Designing a minibinder against thioredoxin

The target is thioredoxin from Magnetococcaceae: MGYIEDITELQFENRVLDVGQPVLVKFWAEWCGNSRRMIPVLEEVAQQIHPAVQVVRMNIDHSPNLPGRFGVRGVPVFMLFDQGRIRDLRTGVMDEGEFTQWVEALIG

The starting design is a helical minibinder of 79 residues: MSAESLEELLAALRAFREEFFAEIERIREGIAELQEAAGSPEVREEFKELLVELHQYRVDKEREFSRAERALLEEIRRA

Folding the sequences together gives this model.
Amino acid sequence: MGYIEDITELQFENRVLDVGQPVLVKFWAEWCGNSRRMIPVLEEVAQQIHPAVQVVRMNIDHSPNLPGRFGVRGVPVFMLFDQGRIRDLRTGVMDEGEFTQWVEALIG
Amino acid sequence: MSAESLEELLAALRAFREEFFAEIERIREGIAELQEAAGSPEVREEFKELLVELHQYRVDKEREFSRAERALLEEIRRA
Repeated sequence: MGYIEDITELQFENRVLDVGQPVLVKFWAEWCGNSRRMIPVLEEVAQQIHPAVQVVRMNIDHSPNLPGRFGVRGVPVFMLFDQGRIRDLRTGVMDEGEFTQWVEALIG
Repeated sequence: MSAESLEELLAALRAFREEFFAEIERIREGIAELQEAAGSPEVREEFKELLVELHQYRVDKEREFSRAERALLEEIRRA
């Protein structure tokens, strides 16, 4: 969708760590039902927090090295970065209300 | 330094990187087990804070390894 950018692990530093505004990262896989369940939820949340928070996603099958190094074991995993540092992370499914509340509590 | 020697050094760096993150994962697993065993929300929150800090440590170290790898790849390109 127009509010979520797909990135590879080669783009992670430039698109997530060296960015001056908060970035929400979803780690996901096409084979995972829970990852797919979160697509409409993340699209809604991304639209609500745009442009204050950038939203990107990384497919763990297409980027096989970085997710494991960051401790991503299952998907989906959501990490909120602020000025290149992790503010918090969540694993698994969230409904839209839980997700929005989580992100809003972390941004200022 | 020859291209062959630099490629051997790159392979060694990649192997160290893999072993480093495997060890960090074992530490994460230990903290997560303690968090699950914790009986009070206050103690669970403390372990969560350690887990967040450990994830940040992974990010910092990944950047360091990536810079070292990039430097070696550039040396190989010049060799």

The site on the target includes the hydrophobic residues L17, L66, F70, F81, I86 and L89, drawn from both helices and strands. With them come the acidic E13, D18 and D88 and several arginines, including R69 and R73. All structures and binding changes here are computational predictions, and none has been checked by measurement. Each variant is compared with the parent sequence, the best design up to that point, and every mutation is in the binder.

Binder R58, in the second helix, has no contacts to assign, because the starting design cannot be placed reliably on the target. True or false: R58->N strengthens binding? True, predicted binding improves, and this becomes the parent sequence. N58 hydrogen bonds to the backbone of target R69 and lies against R69 and F70. A shorter, neutral side chain probably fits more easily beside a target arginine.

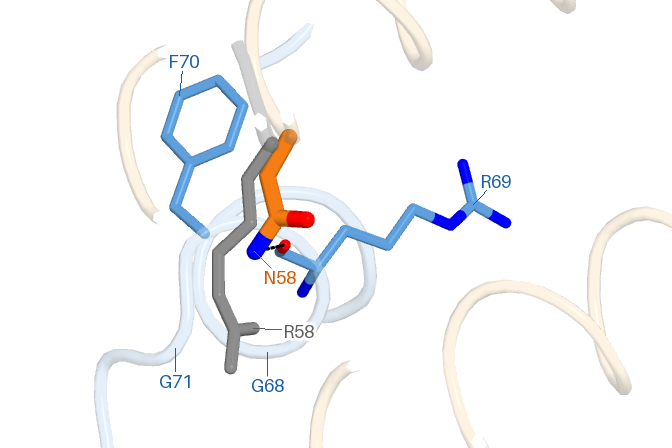
R58->N near target R69 and F70, with the old side chain gray, the new one orange and target residues blue. These views use one predicted model apiece and draw its polar contacts as dashes; some don't hold up in repeat predictions, and the text doesn't count them.

Binder E18, in the first helix, forms a salt bridge with target R69. Binder K48, in the second, pairs with target D88 and hydrogen bonds to the L89 backbone, but sits near the positive R90. Is the E18->D + K48->H variant a stronger binder than the parent sequence? Yes, it is predicted to be far stronger, and both mutations are kept. Binder D18 makes no lasting contact. H48 hydrogen bonds to target D88 and rests on L89, and binder V52 now meets both. Less repulsion from R90 and closer packing may explain the gain, though neither mutation is tested alone.

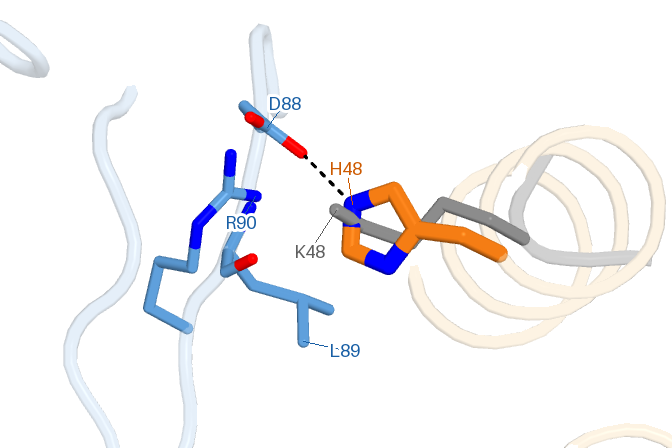
K48->H beside target D88, L89 and R90.

In the binder's first helix, R17 leans on target R69 despite their like charges, while E25 lies along target R73 in a salt bridge. Would the R17->Q + E25->V variant bind more weakly than the parent sequence, or more strongly? More weakly, the prediction says, so it is dropped. Q17 only grazes target R69, as V25 does G68. Binder E29 takes over the pairing with R73, but binder R70 loses its bridge to target E13. The thinner contact at either mutated position could be responsible.

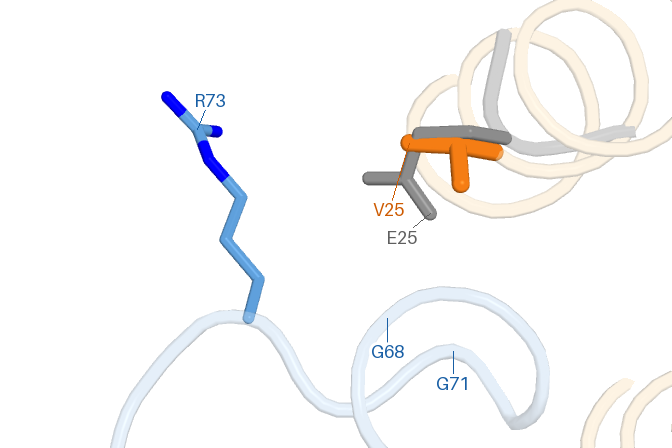
E25->V near target G68, G71 and R73.

Binder H55, in the second helix, hydrogen bonds to the backbone of target F70 and contacts G71, M79 and L89. Would the binder bind better or worse after H55->A? Better, as modelled, and the mutation is carried forward. A55 just brushes target F70, I86 and L89, and binder N58 loses its packing against F70. These reduced contacts do not explain the gain; perhaps the histidine ring is crowded here, or costly to bury.

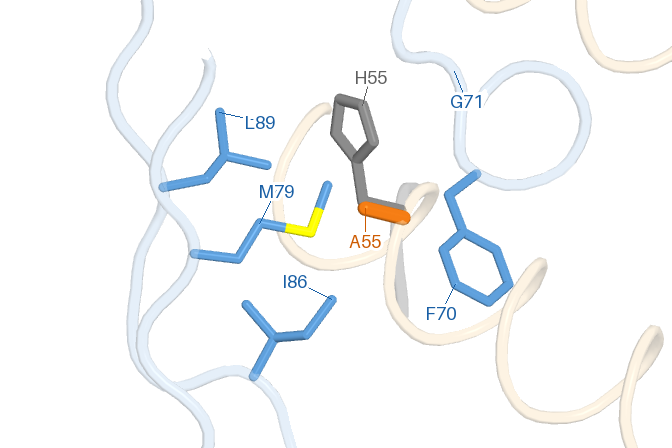
H55->A among target F70, G71, M79, I86 and L89.

Binder L9, in the first helix, has no stable contact with the target, while N58 still touches target R69 and bonds to its backbone. Should you expect L9->E + N58->A to boost binding? Yes, a boost is predicted, and both join the parent sequence. Binder E9 also stays out of contact, A58 lightly touches target R69 and F70, and binder E62 stops packing against R69. Small size may matter more than a hydrogen bond at position 58, although the change at position 9 could also contribute.

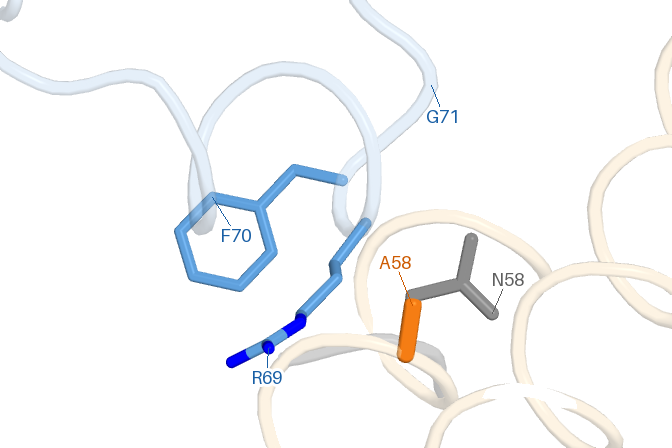
N58->A next to target R69, F70 and G71.

Binder A55 skims target F70, I86 and L89. Two turns along the helix, E62 lies against target L66 and F70 and forms a salt bridge with R69. Does A55->R + E62->M bring a gain in affinity? No, predicted affinity falls sharply, and the parent sequence stands. R55 bonds to the backbone of target F70 and G71 and contacts L89. M62 keeps the packing but lacks the salt bridge, and binder V59 and R63 lose packing against target F81 and E13, respectively. Bulk at 55, lost charge at 62, or both may be to blame.

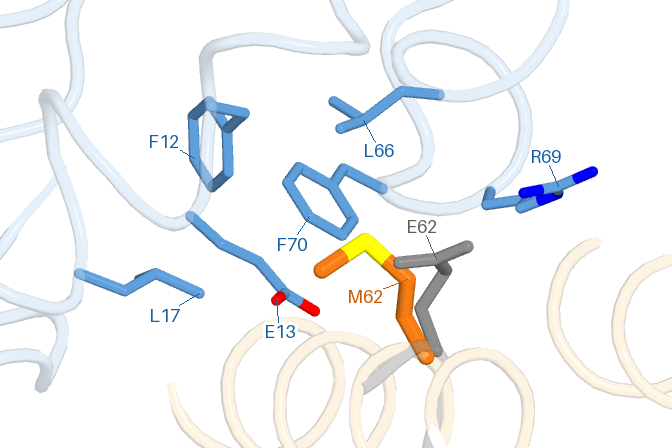
E62->M with target L66, R69, F70 and nearby residues.

Binder A58 makes only glancing contact with target R69 and F70, whereas R63, on the same helix, rests on target E13 and L17 and forms salt bridges with E13 and D18. True or false: A58->V + R63->A strengthens binding? False; computed binding gets much weaker, and the pair is discarded. V58 presses on target R69 and F70, while A63 has no lasting partner. Binder V59 gains target I86, but binder V52 loses L89 and binder E62 loses F70. Crowding at 58 and the missing arginine are both plausible causes.

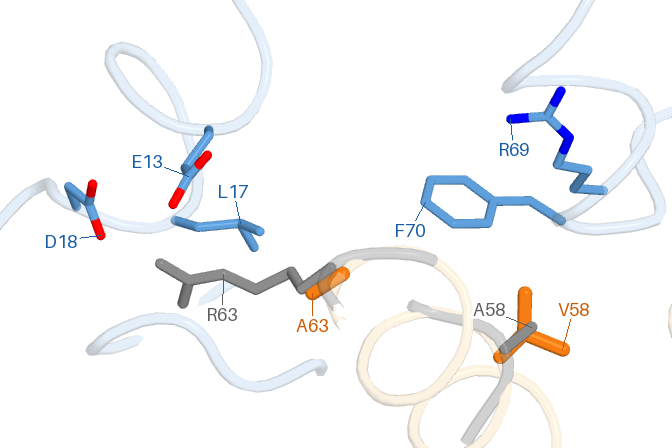
A58->V + R63->A facing target E13, L17, D18, R69 and F70.

Binder R28, in the first helix, touches target G71 near the like-charged R73. Binder V52, in the second, sits on target I86, D88 and L89. Is the R28->P + V52->L variant a stronger binder than the parent sequence? No, it is predicted to be weaker and is set aside. P28 still touches G71, but L52 keeps only D88 and L89. Binder D18 gains a salt bridge with target R69, and binder E25 shifts its packing from target R73 to G68 and R69. Proline may distort the first helix, or leucine may fit less neatly than valine.

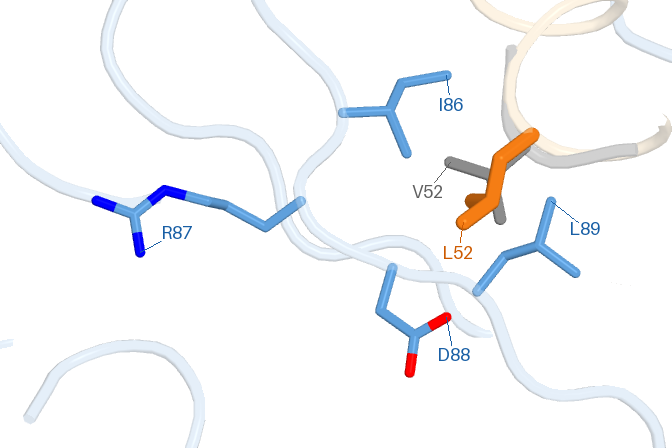
V52->L over target I86, R87, D88 and L89.

Binder A58 has just its light touch on target R69 and F70. Would the A58->I variant bind more weakly or more strongly? Much more weakly, by prediction, so alanine stays. I58 packs against both residues, and its binder neighbours A55 and E62 gain packing too. Farther away, binder R17, E25 and V52 lose packing against target R69, R73 and I86, respectively. This single mutation suggests that a bulky side chain at 58 acts as a wedge, adding local contact while unsettling the wider interface.

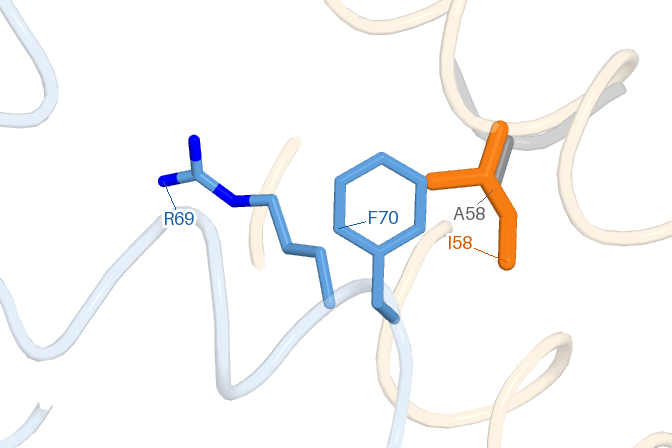
A58->I against target R69 and F70.

Late in the second helix, binder R67 and R70 each form a salt bridge with target E13. Would binding be better or worse after R67->Y + R70->T? Neither, it is expected to be similar, and the parent sequence is retained. Y67 lies against E13 and hydrogen bonds to it, while T70 makes no steady contact. The tyrosine may compensate, or these bridges may add little while binder R63 also pairs with E13.

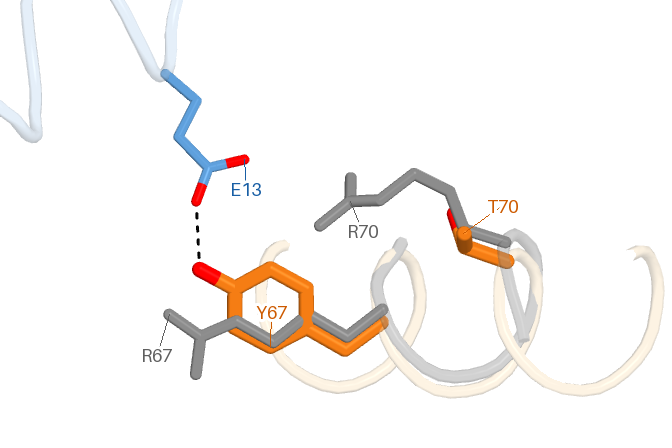
R67->Y + R70->T around target E13.

Binder R28 contacts target G71, with its charge close to that of R73. Should you expect R28->Y to boost binding? No, essentially no change is predicted, and it is not adopted. Y28 hydrogen bonds to the backbone of target R69, F70 and G71 and rests on the last two. Meanwhile binder E25 trades packing on target R73 for G68, and binder V52 loses target D88. The gains and losses may simply cancel.

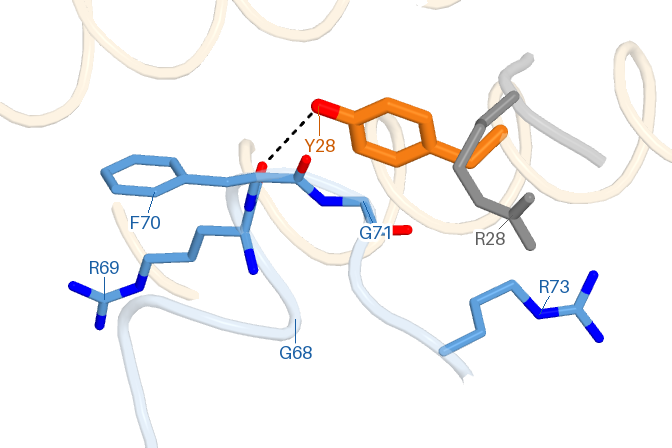
R28->Y alongside target G68, R69, F70, G71 and R73.

Binder A58 scarcely meets target R69 and F70, while its neighbour V59 nestles against the hydrophobic target residues L17, F70 and F81. Is A58->R + V59->A a gain-of-affinity pair? No, it greatly reduces computed affinity and is rejected. R58 contacts target R69 and F70 and bonds to the backbone from G68 through F70. A59 reaches only F70, and binder V52 comes away from target I86 and L89. The new hydrogen bonds apparently cannot offset bulk at 58, reduced hydrophobic cover at 59, or the two together.

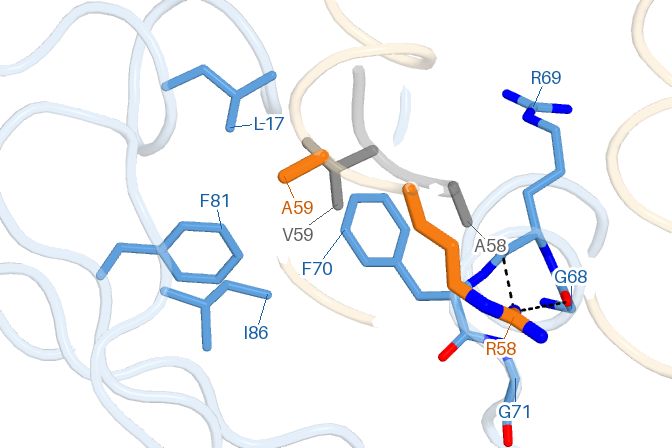
A58->R + V59->A near target L17, R69, F70 and F81.

Binder E62 rests on target L66 and F70 and pairs its negative charge with R69. True or false: E62->K strengthens binding? False; predicted binding gets far weaker, so glutamate remains. K62 still touches target F70, but gives up L66 and R69 and forms a salt bridge with the target's E9. Salt bridges seem not to be interchangeable here: the one to R69 probably helps seat the helix in a way the new one cannot.

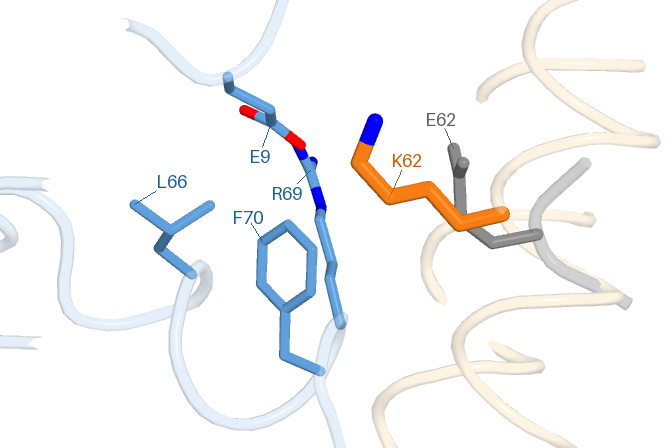
E62->K among target E9, L66, R69 and F70.

Binder A58 brushes target R69 and F70, and binder R63 engages target E13, L17 and D18. Is the A58->I + R63->P variant a stronger binder than the parent sequence? No, it is modelled as far weaker, and neither mutation is kept. I58 again presses on R69 and F70, and P63 holds no stable contact. Binder R28, E62 and R70 lose contacts with target G71, F70 and E13, respectively. Proline could disrupt the helix, but A58->I alone already gives a large predicted loss, so the proline's share is unclear.

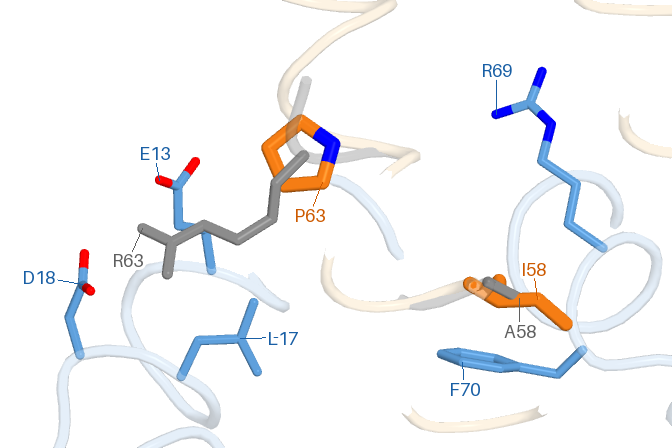
A58->I + R63->P opposite target E13, L17, D18, R69 and F70.

Binder V59 covers target L17, F70 and F81. Would the V59->P variant bind more weakly or more strongly? Weaker binding is predicted, and valine is retained. P59 touches target F70 and I86 but leaves L17 and F81. Binder V52 loses target I86 and L89, and binder R63 loses its bridge to target E13, though binder R67 gains one to target D18. Proline likely covers the hydrophobic patch less well, and it cannot donate the backbone hydrogen bond that a helix needs.

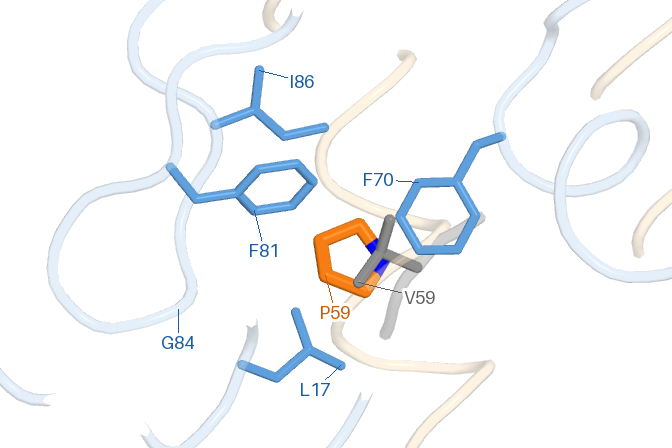
V59->P with target L17, F70, F81 and I86.

Binder E62 contacts target L66 and F70 and bridges to R69, while binder R63 contacts target L17 and bridges to E13 and D18. Would the binder fare better or worse after E62->K + R63->Q? Much worse in predicted binding, leaving the parent sequence unchanged. K62 again pairs with the target's E9 and now touches P67. Q63 hydrogen bonds to target E13 and keeps L17. The charge reversal at 62, very costly by itself, could account for this result.

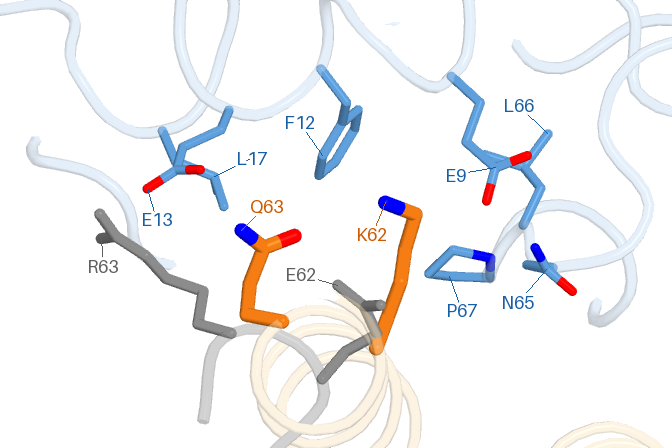
E62->K + R63->Q near target E9, E13, L17, L66 and P67.

Binder R28 sits on target G71 near R73, and binder R63 has its contacts with target E13, L17 and D18. Should you expect R28->Q + R63->Y to boost binding? No, computed binding is about the same, and the pair is not taken up. Q28 keeps G71 and bonds to the backbone of target R69. Y63 lies against target E13 with a hydrogen bond, and binder E25 leaves target R73 for G68 and R69. The salt bridges at 63 therefore look replaceable, at least alongside Q28.

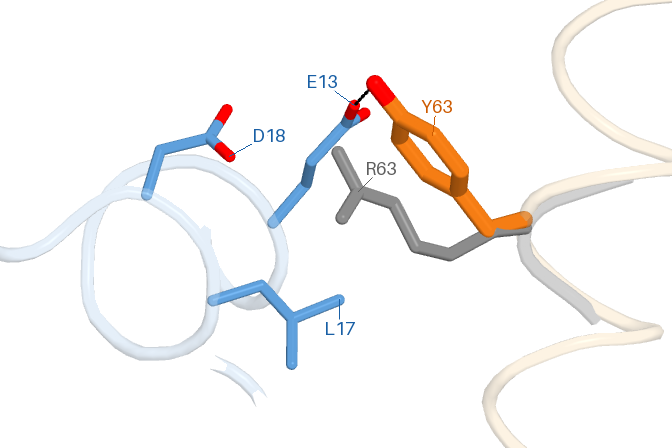
R63->Y beside target E13, L17 and D18.

Binder V52 lies across I86, D88 and L89 on a target strand. Is V52->Y a gain-of-affinity mutation? No, it reduces predicted affinity, so valine stays. Y52 touches the same residues, and binder Q56 gains packing against target I86, so the contacts offer no clear explanation. The large ring may fit this strand less comfortably, which would agree with the earlier variant carrying leucine here.

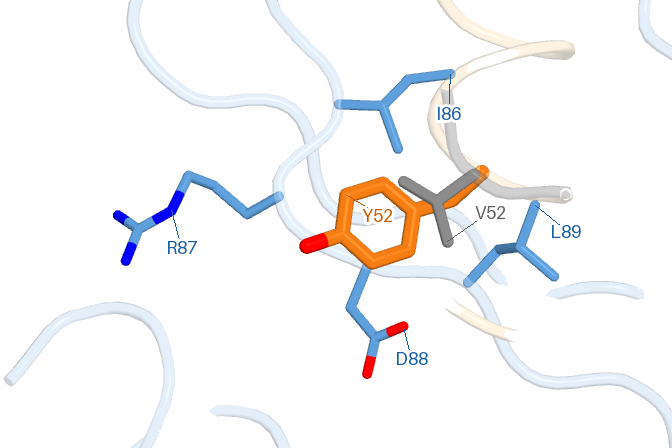
V52->Y over target I86, R87, D88 and L89.

Binder E25 both packs against target R73 and forms a salt bridge with it. True or false: E25->D strengthens binding? False; predicted binding is essentially unchanged, and the parent sequence is kept. The shorter D25 preserves the bridge but loses the packing, while binder R28 now meets R73. Either acid appears to serve here.

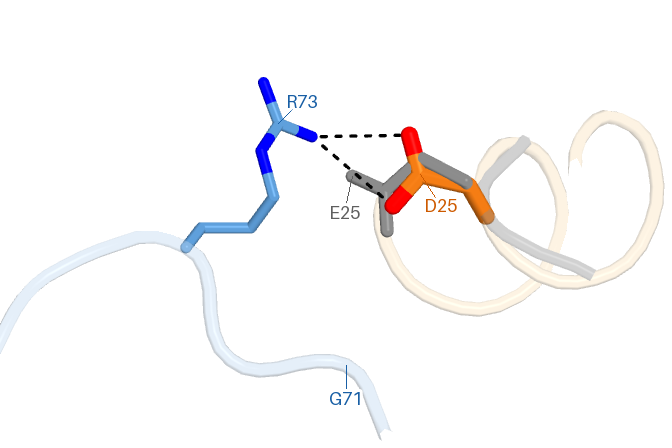
E25->D next to target G71 and R73.

The best design overall carries L9->E + E18->D + K48->H + H55->A + R58->A, with position 58 reached by way of asparagine. It has a confidently modelled interface and is predicted to bind far better than the starting design.

Its sequence is: MSAESLEEELAALRAFRDEFFAEIERIREGIAELQEAAGSPEVREEFHELLVELAQYAVDKEREFSRAERALLEEIRRA

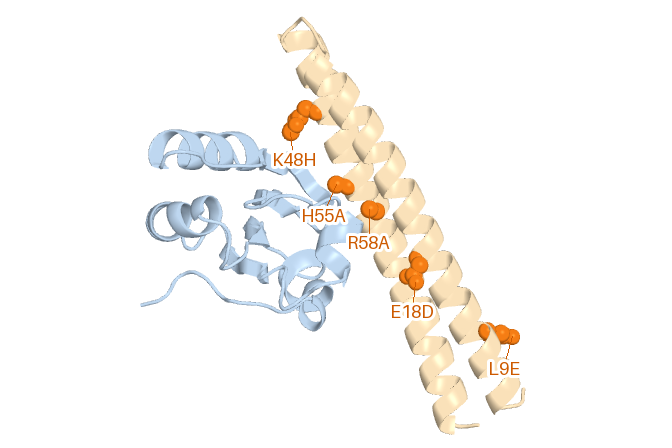
The whole final complex, with the target pale blue, the binder pale orange and side chains that differ from the start as orange spheres.

Against this target, the predictions favor an interface carried mainly by the binder's second helix. They favor alanine at binder positions 55 and 58, facing the region around target F70, even over larger residues that make hydrogen bonds. Compact hydrophobic side chains appear to suit 52 and 59, where valines cover target I86 and L89 and target L17, F70 and F81, respectively. An acid at 62, paired with target R69, is strongly preferred over lysine. Binder H48 and Q56 add hydrogen bonds along the target strand from I86 to L89, though the histidine's benefit is seen only together with E18->D.

The edges look more forgiving. Binder positions 63 and 67 can meet target E13 with arginine or, in the combinations tried, tyrosine. Position 25 accepts either acid opposite target R73, and 28 tolerates several polar side chains. The predictions argue against bulk at 58 above all, and against reversing the charge at 62, enlarging 52 or 55, or placing proline within the contacting helices.